# A helical minibinder against photosystem reaction center subunit H

A tryptophan on a β-strand is the landmark of this site on photosystem reaction center subunit H from Bradyrhizobium. Nearby lie loops carrying charged side chains and a helical stretch that mixes basic and hydrophobic ones. Structures and binding outcomes alike are in silico predictions, reflecting a model's assessment of the interface rather than measurement.

Target sequence: MPSVKVRASKILKEYGEAQSDLIGKAVVLTDGKAGTVENVWLDELHGLRISIKGHDGRWPVSTIKFRES

Starting binder, 94 residues: LSKDEVNWASNMVKFLYEILDDIIEEYGDKYRKEVERLAKRFLEVIRIHRKIIRVYKKGESEKKFEELIKEFHEKAYSFLRDMVEFLDKIEKEQ

Predicted complex (target, then binder):
């Protein structure tokens, strides 16, 4: 199992990349929900979550089906 | 008010404590002042976590709950970053 430091460092790197790549972008989730990514959030279990403008909730990044590049 | 968000905050606290506990065990004697500073930063996160639980249990406004969740995330991120930076600094000193 990776050390706690290695796991923590990976999460921080992924968070920074996701903020750059996702905030302000249009996404479609696997359940069909669509909108503009408002925030990216840390999640110990799933890596990262996103929030979408105008929708309640936070969804794992892994549920993004399509995203604007 | 979302129970899922309270569970998320609790899981983040457990994750952060896991790292801090390792730091205290390994470096608490040699780097006492630095580790005490990190522990004080963790207490700031815990204070916000307690507020989230209180607001959730009392069923207070959703706006206040969302503000606390955002504040908690910012403090948790900052603390996680501080711990990793401390560990990186020590690694380079070896």
């Amino acid at each position: 199992m990776p050390s706690v430091k290695v796991r923590a460092s990976k999460i921080l790197k992924e968070y920074g990349e996701a903020q750059s790549d996702l905030i302000g972008k249009a996404v479609v989730l696997t359940d069909g929900k669509a909108g503009t990514v408002e925030n990216v959030w840390l999640d110990e279990l799933h890596g990262l979550r996103i929030s979408i403008k105008g929708h309640d909730g936070r969804w794992p990044v892994s549920t993004i089906k399509f995203r604007e590049s | 008010l979302s129970k899922d968000e309270v569970n998320w905050a609790s899981n983040m606290v457990k994750f952060l404590y896991e790292i801090l506990d390792d730091i205290i065990e390994e470096y608490g004697d040699k780097y006492r002042k630095e580790v005490e500073r990190l522990a004080k930063r963790f207490l700031e996160v815990i204070r916000i976590h307690r507020k989230i639980i209180r607001v959730y249990k009392k069923g207070e406004s959703e706006k206040k709950f969302e503000e606390l969740i955002k504040e908690f995330h910012e403090k948790a991120y900052s603390f996680l970053r501080d711990m990793v930076e401390f560990l990186d600094k020590i690694e380079k000193e070896q």

The binder faces the target with its first and third helices. All mutations are in the binder, and each variant is made from and compared with the template, the best design so far.

## Ile69→Leu

Ile69→Leu outperforms the starting design in silico by a wide margin. Both side chains rest against target Trp41 from the third helix, but the surroundings change. Binder Trp8 moves from target Arg58 onto Trp41, binder Glu5 gains a salt bridge to target Arg49, and binder Glu66 gains one to Arg58. Leucine branches farther from the backbone than isoleucine, which may let this whole patch settle more closely. The variant becomes the template.

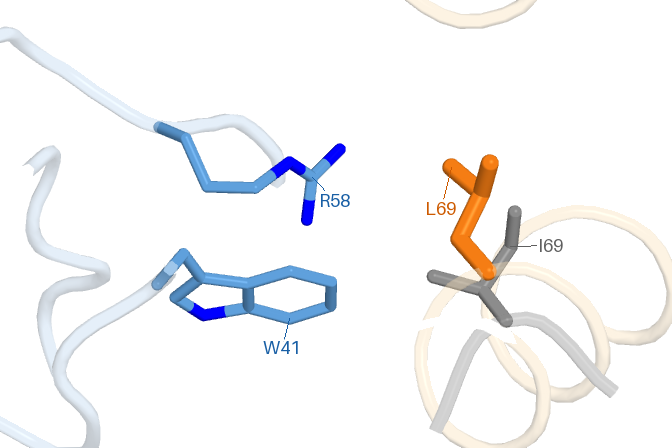
Ile69→Leu beside target Trp41 and Arg58, with the old side chain gray, the new one orange and target residues blue. Each close-up shows one of several predicted models, with close polar atoms joined by dashes; a bond that most other predictions lack is treated as absent in the text.

## Ile19→Trp + Leu80→Tyr + Glu91→Tyr

Ile19→Trp + Leu80→Tyr + Glu91→Tyr underperforms heavily in silico. In the template, these positions touch target Val4, touch Leu12 and pair with Lys5, respectively. The variant has no reliably predicted binding arrangement, so its contacts cannot be read. Crowding by the aromatic rings and loss of the charge are both plausible causes.

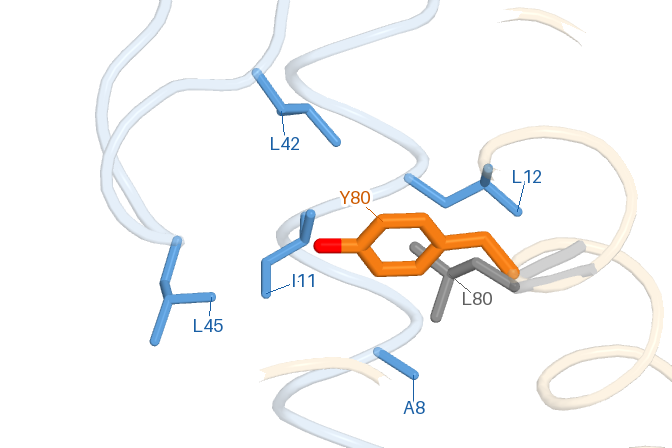
Leu80→Tyr with target Ala8, Ile11, Leu12, Leu42 and Leu45.

## Glu5→Asp + Asp22→Glu

With Glu5→Asp + Asp22→Glu, the binder underperforms in silico. Its Glu5, on the first helix, bridges target Arg49 and Arg58, whereas the shorter aspartate reaches only Arg58. Binder Glu22 extends to target Met1 and Val4, where aspartate only grazed Val4. The lost salt bridge is the likelier cost.

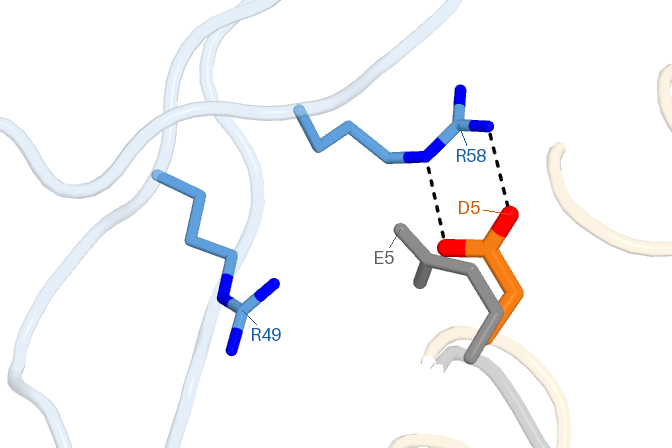
Glu5→Asp with target Arg49 and Arg58.

## Glu18→Asp + Val84→Leu + Asp88→Asn

The combination Glu18→Asp + Val84→Leu + Asp88→Asn underperforms the template in silico. Shortening binder residue 18 removes its salt bridge to target Arg7 and its contact with Val4. On the third helix, Asn88 offers target Lys5 a hydrogen bond in place of a salt bridge, while Leu84 keeps target Leu12 but trades Ala8 for Lys5 and Ser9. Weaker charge pairing with the target's helical stretch may explain the decline.

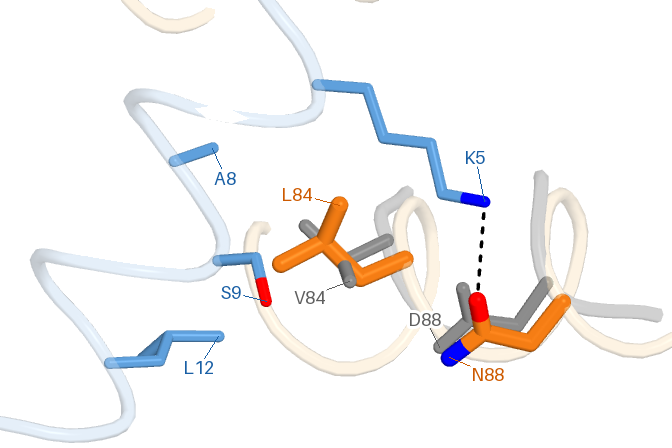
Val84→Leu and Asp88→Asn with target Lys5, Ala8, Ser9 and Leu12.

## Glu5→Gln + Glu18→Met + Glu62→Gln

Glu5→Gln + Glu18→Met + Glu62→Gln produces a variant that greatly underperforms in silico. Binder Gln5 and Met18 only brush target Arg58 and Arg7, and the salt bridges at both positions vanish. So do the links from binder Glu66 to Arg58 and from binder Leu69 to target Trp41. Gln62 removes a like-charge approach to target Asp56, but any relief appears to be outweighed.

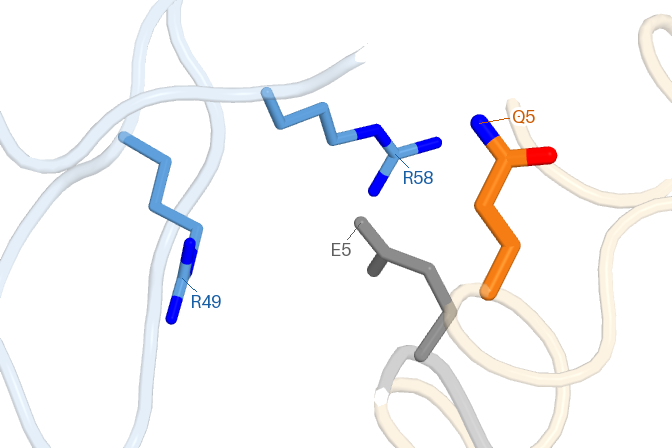
Glu5→Gln with target Arg49 and Arg58.

## Glu62→Gly + Glu66→Lys

In silico, Glu62→Gly + Glu66→Lys underperforms by a large margin. Both binder glutamates lie near target Asp56, so replacing them might seem helpful, but Glu66 also pairs with target Arg58. Neither replacement holds a contact, and the binder loses its Glu5 bridge to target Arg49 and its Leu69 contact with Trp41. Lysine may be repelled by the arginine, and glycine may loosen the helix.

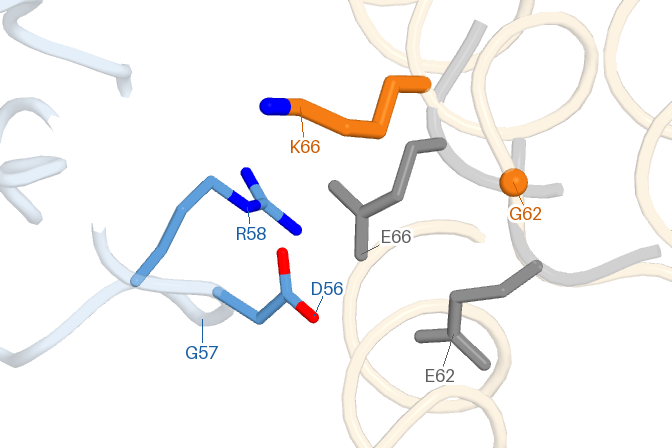
Glu66→Lys and Glu62→Gly with target Asp56, Gly57 and Arg58.

## Tyr77→Trp

The single mutation Tyr77→Trp underperforms in silico. From the third helix, tyrosine spans target Leu12, Tyr15 and Leu42, covering a hydrophobic surface where helix meets loop. Tryptophan keeps Tyr15 and Leu42 but loses Leu12, suggesting that shape matters more here than ring size.

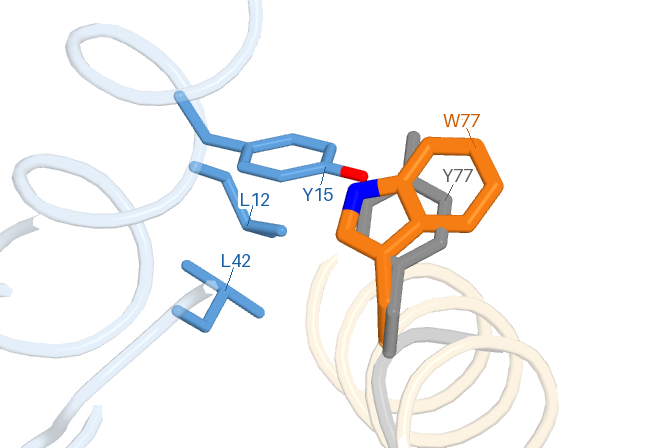
Tyr77→Trp with target Leu12, Tyr15 and Leu42.

## Ile23→Val

Ile23→Val underperforms the template in silico. Neither side chain makes lasting contact with the target, so the interface does not explain the result. An effect on the binder's own packing is possible.

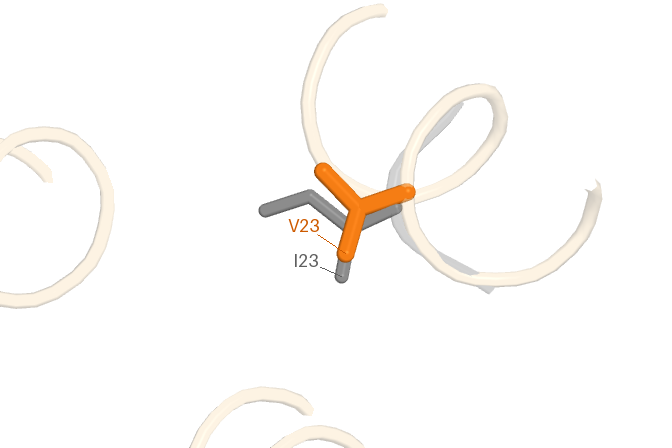
Ile23→Val, with no target residue close enough to be drawn.

## Lys14→Asn + Asp22→Glu + Phe79→Leu

The variant Lys14→Asn + Asp22→Glu + Phe79→Leu outperforms in silico. Binder Glu22 lies against target Met1 and hydrogen-bonds to its backbone, a reach the aspartate lacked. Binder positions 14 and 79 make no persistent target contact before or after. Glu22 is the visible change, but it also appeared in the underperforming variant with Asp5 and cannot be credited alone. All three mutations enter the template.

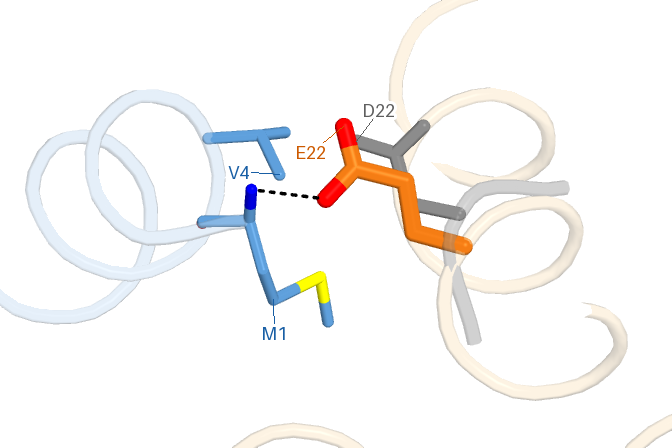
Asp22→Glu with target Met1 and Val4.

## Glu5→Leu + Glu91→Asp

Glu5→Leu + Glu91→Asp markedly underperforms in silico. Binder Asp91 preserves the salt bridge to target Lys5, but binder Leu5 can only lean on target Arg58, with no charge to pair. Although binder Asp4 picks up target Arg49, binder Trp8 and Leu69 both leave Trp41. The acid at position 5 may help hold the neighboring hydrophobic contacts in register.

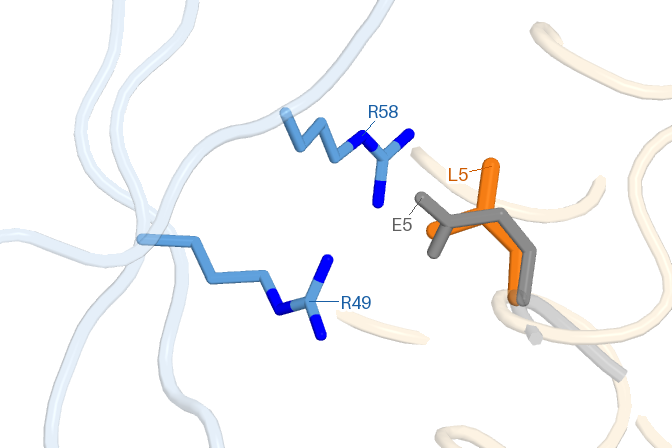
Glu5→Leu with target Arg49 and Arg58.

## Glu5→Asp + Leu69→Val + Lys70→Tyr

Carrying Glu5→Asp + Leu69→Val + Lys70→Tyr, the binder underperforms severely in silico. Its Val69 still touches target Trp41, and its Tyr70 settles against that ring, which lysine only skimmed, while hydrogen-bonding to target Asn39. However, binder Asp5 again misses target Arg49, and binder Trp8 loses that arginine too. Valine also restores the β-branching of the original isoleucine, which may add to the cost.

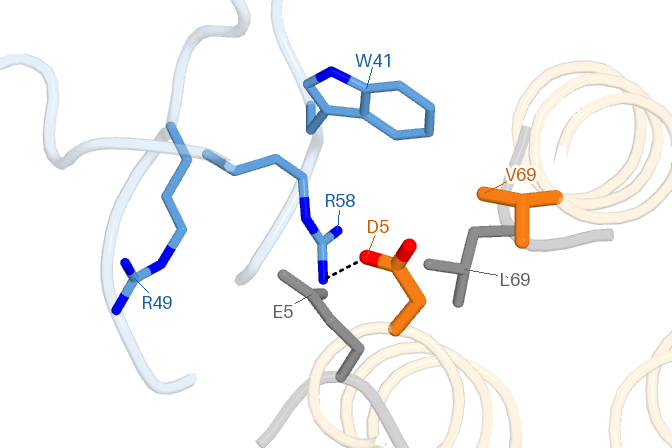
Glu5→Asp and Leu69→Val with target Trp41, Arg49 and Arg58.

## Glu5→Trp + Tyr77→Leu + Glu91→Trp

A large drop follows Glu5→Trp + Tyr77→Leu + Glu91→Trp, which underperforms in silico. Binder Trp5 lies against target Trp41 and Arg58, and binder Trp91 against target Met1, but the salt bridges from both positions are gone. Binder Leu77 no longer reaches target Leu12. New aromatic contacts seem a poor exchange for these losses.

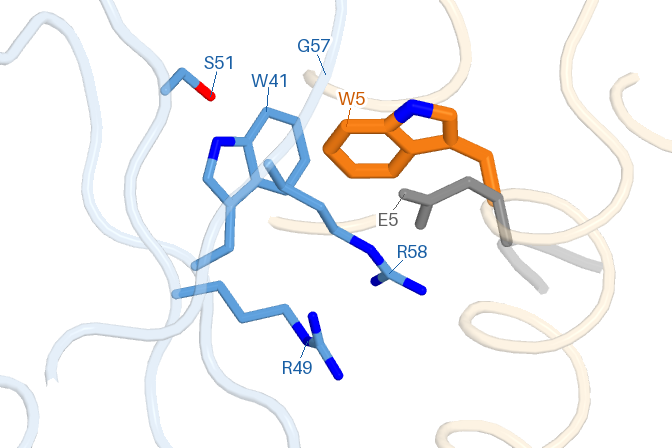
Glu5→Trp with target Trp41, Arg49, Ser51, Gly57 and Arg58.

## Glu5→Arg + Glu26→Arg

The double charge reversal Glu5→Arg + Glu26→Arg strongly underperforms in silico. Binder Arg5 puts a positive charge beside target Arg58, replacing attraction with probable repulsion, and binder Leu69 slips off target Trp41. Binder position 26 gives up only a glancing contact with target Met1, so position 5 is the likelier cause.

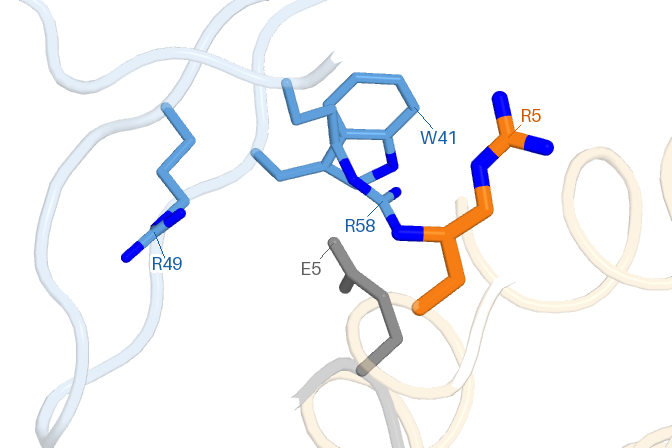
Glu5→Arg with target Trp41, Arg49 and Arg58.

## Asn11→Asp + Met12→Leu

Asn11→Asp + Met12→Leu outperforms the template in silico. On the first helix, Asp11 rests against Leu45 in the target's loop, where asparagine only brushed Leu45 and His46. The binder's new Leu12 gives up methionine's contact with target Leu42 and makes no regular replacement. These contacts do not clearly explain the gain, and both mutations are carried forward.

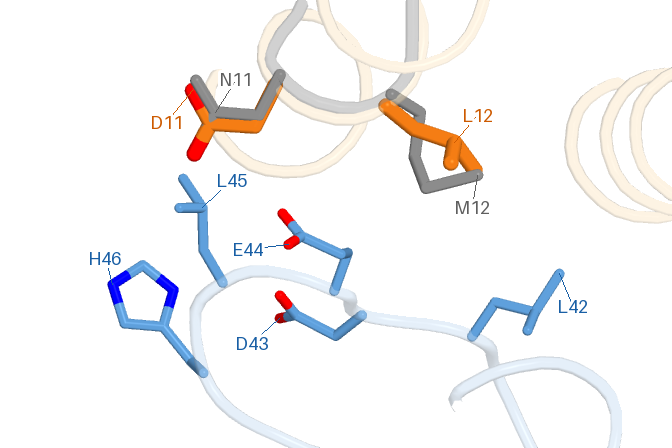
Asn11→Asp and Met12→Leu with target Leu42, Asp43, Glu44, Leu45 and His46.

## Glu22→Asp + Phe65→Trp + Tyr77→Arg

In silico, the variant Glu22→Asp + Phe65→Trp + Tyr77→Arg underperforms by a wide margin. Binder Arg77 keeps target Tyr15 and Leu42 but loses Leu12, and brings a charge to a hydrophobic surface. Binder Asp22 retreats from target Val4, which Glu22 touches in this template, while position 65 stays out of the interface. Target Arg49 also switches from binder Glu5 to Asp4, so the cost may be shared.

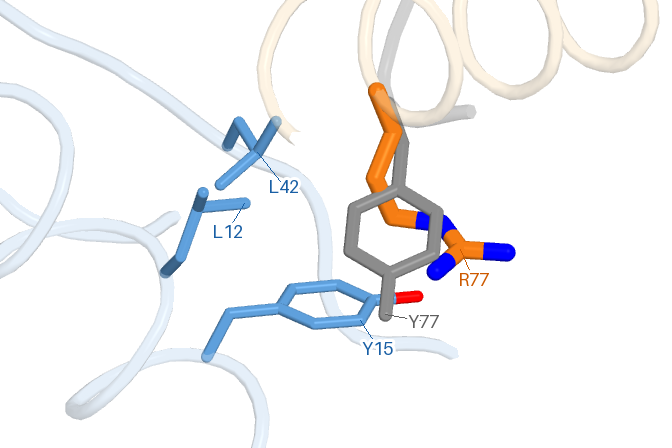
Tyr77→Arg with target Leu12, Tyr15 and Leu42.

## Glu5→Asp + His73→Phe

Glu5→Asp + His73→Phe greatly underperforms in silico. In the template, binder His73 nestles among target Tyr15, Trp41 and Leu42 and hydrogen-bonds to the Leu42 backbone, a bond phenylalanine's ring cannot make. No dependable arrangement is predicted for this variant. Since the other Asp5 variants retain one, suspicion falls on Phe73, though it is never tested alone.

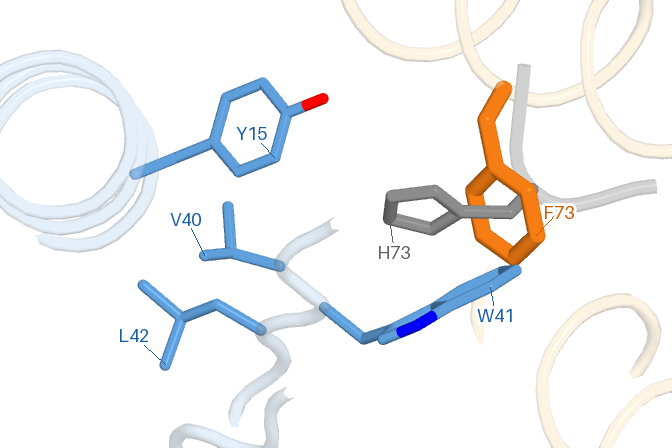
His73→Phe with target Tyr15, Val40, Trp41 and Leu42.

## Glu5→Gln + Tyr77→Leu

With Glu5→Gln + Tyr77→Leu, the design underperforms in silico. Binder Gln5 touches target Arg58 without forming salt bridges, and binder Glu66 loses its bridge to that arginine. Binder Leu77 again misses target Leu12. Binder Arg81 moves onto that leucine and binder Leu80 onto target Leu42, apparently without making up the loss.

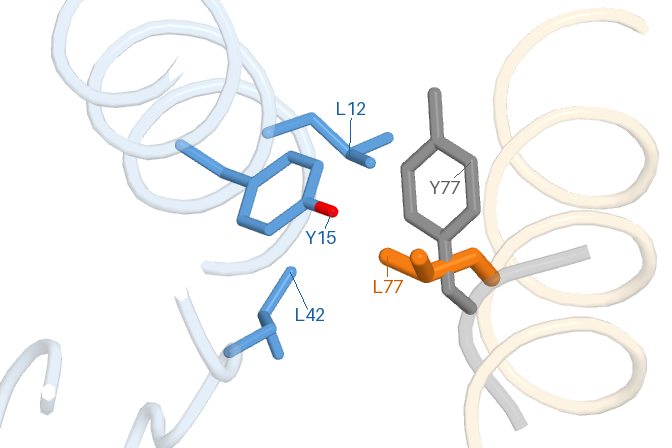
Tyr77→Leu with target Leu12, Tyr15 and Leu42.

## The best design

The best design combines Asn11→Asp, Met12→Leu, Lys14→Asn, Asp22→Glu, Ile69→Leu and Phe79→Leu. It far outperforms the starting binder in silico, and its interface is predicted with confidence.

Final sequence: LSKDEVNWASDLVNFLYEILDEIIEEYGDKYRKEVERLAKRFLEVIRIHRKIIRVYKKGESEKKFEELLKEFHEKAYSLLRDMVEFLDKIEKEQ

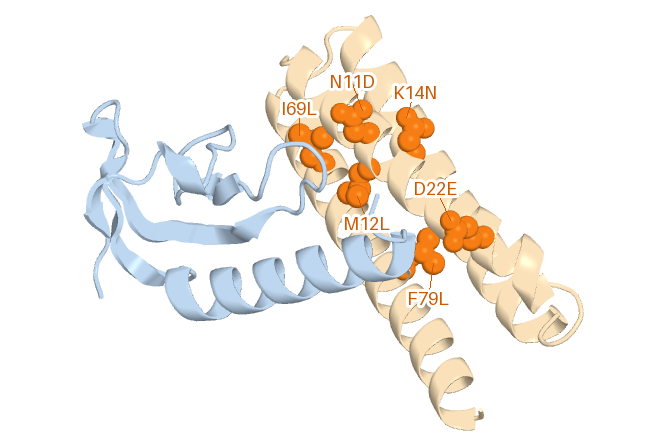
The final complex, with the target pale blue, the binder pale orange and side chains that differ from the start as orange spheres.

## What the predictions favor

Around target Trp41, the predictions favor leucine at binder position 69, the only mutation that helps when tested alone. Binder Trp8 and His73 complete this patch, each combining ring packing with a hydrogen bond to the target's Leu42 backbone. Beside them, tyrosine at binder position 77 spans target Leu12, Tyr15 and Leu42, whereas tryptophan, leucine and arginine all miss Leu12. Binder Phe15, Ile19, Leu80 and Val84 provide hydrophobic cover along the target's helical stretch.

The target's basic residues call for acids with enough reach: binder Glu5 for Arg49 and Arg58, Glu66 for Arg58, Glu18 for Arg7, and Asp88 and Glu91 for Lys5. Every variant replacing Glu5 underperforms in silico, although each carries other mutations too.

The predictions thus discourage shortening the glutamates at binder positions 5 and 18, neutralizing or reversing the paired acids, crowding the helical contacts with large aromatics, and giving up the hydrogen bond from binder His73.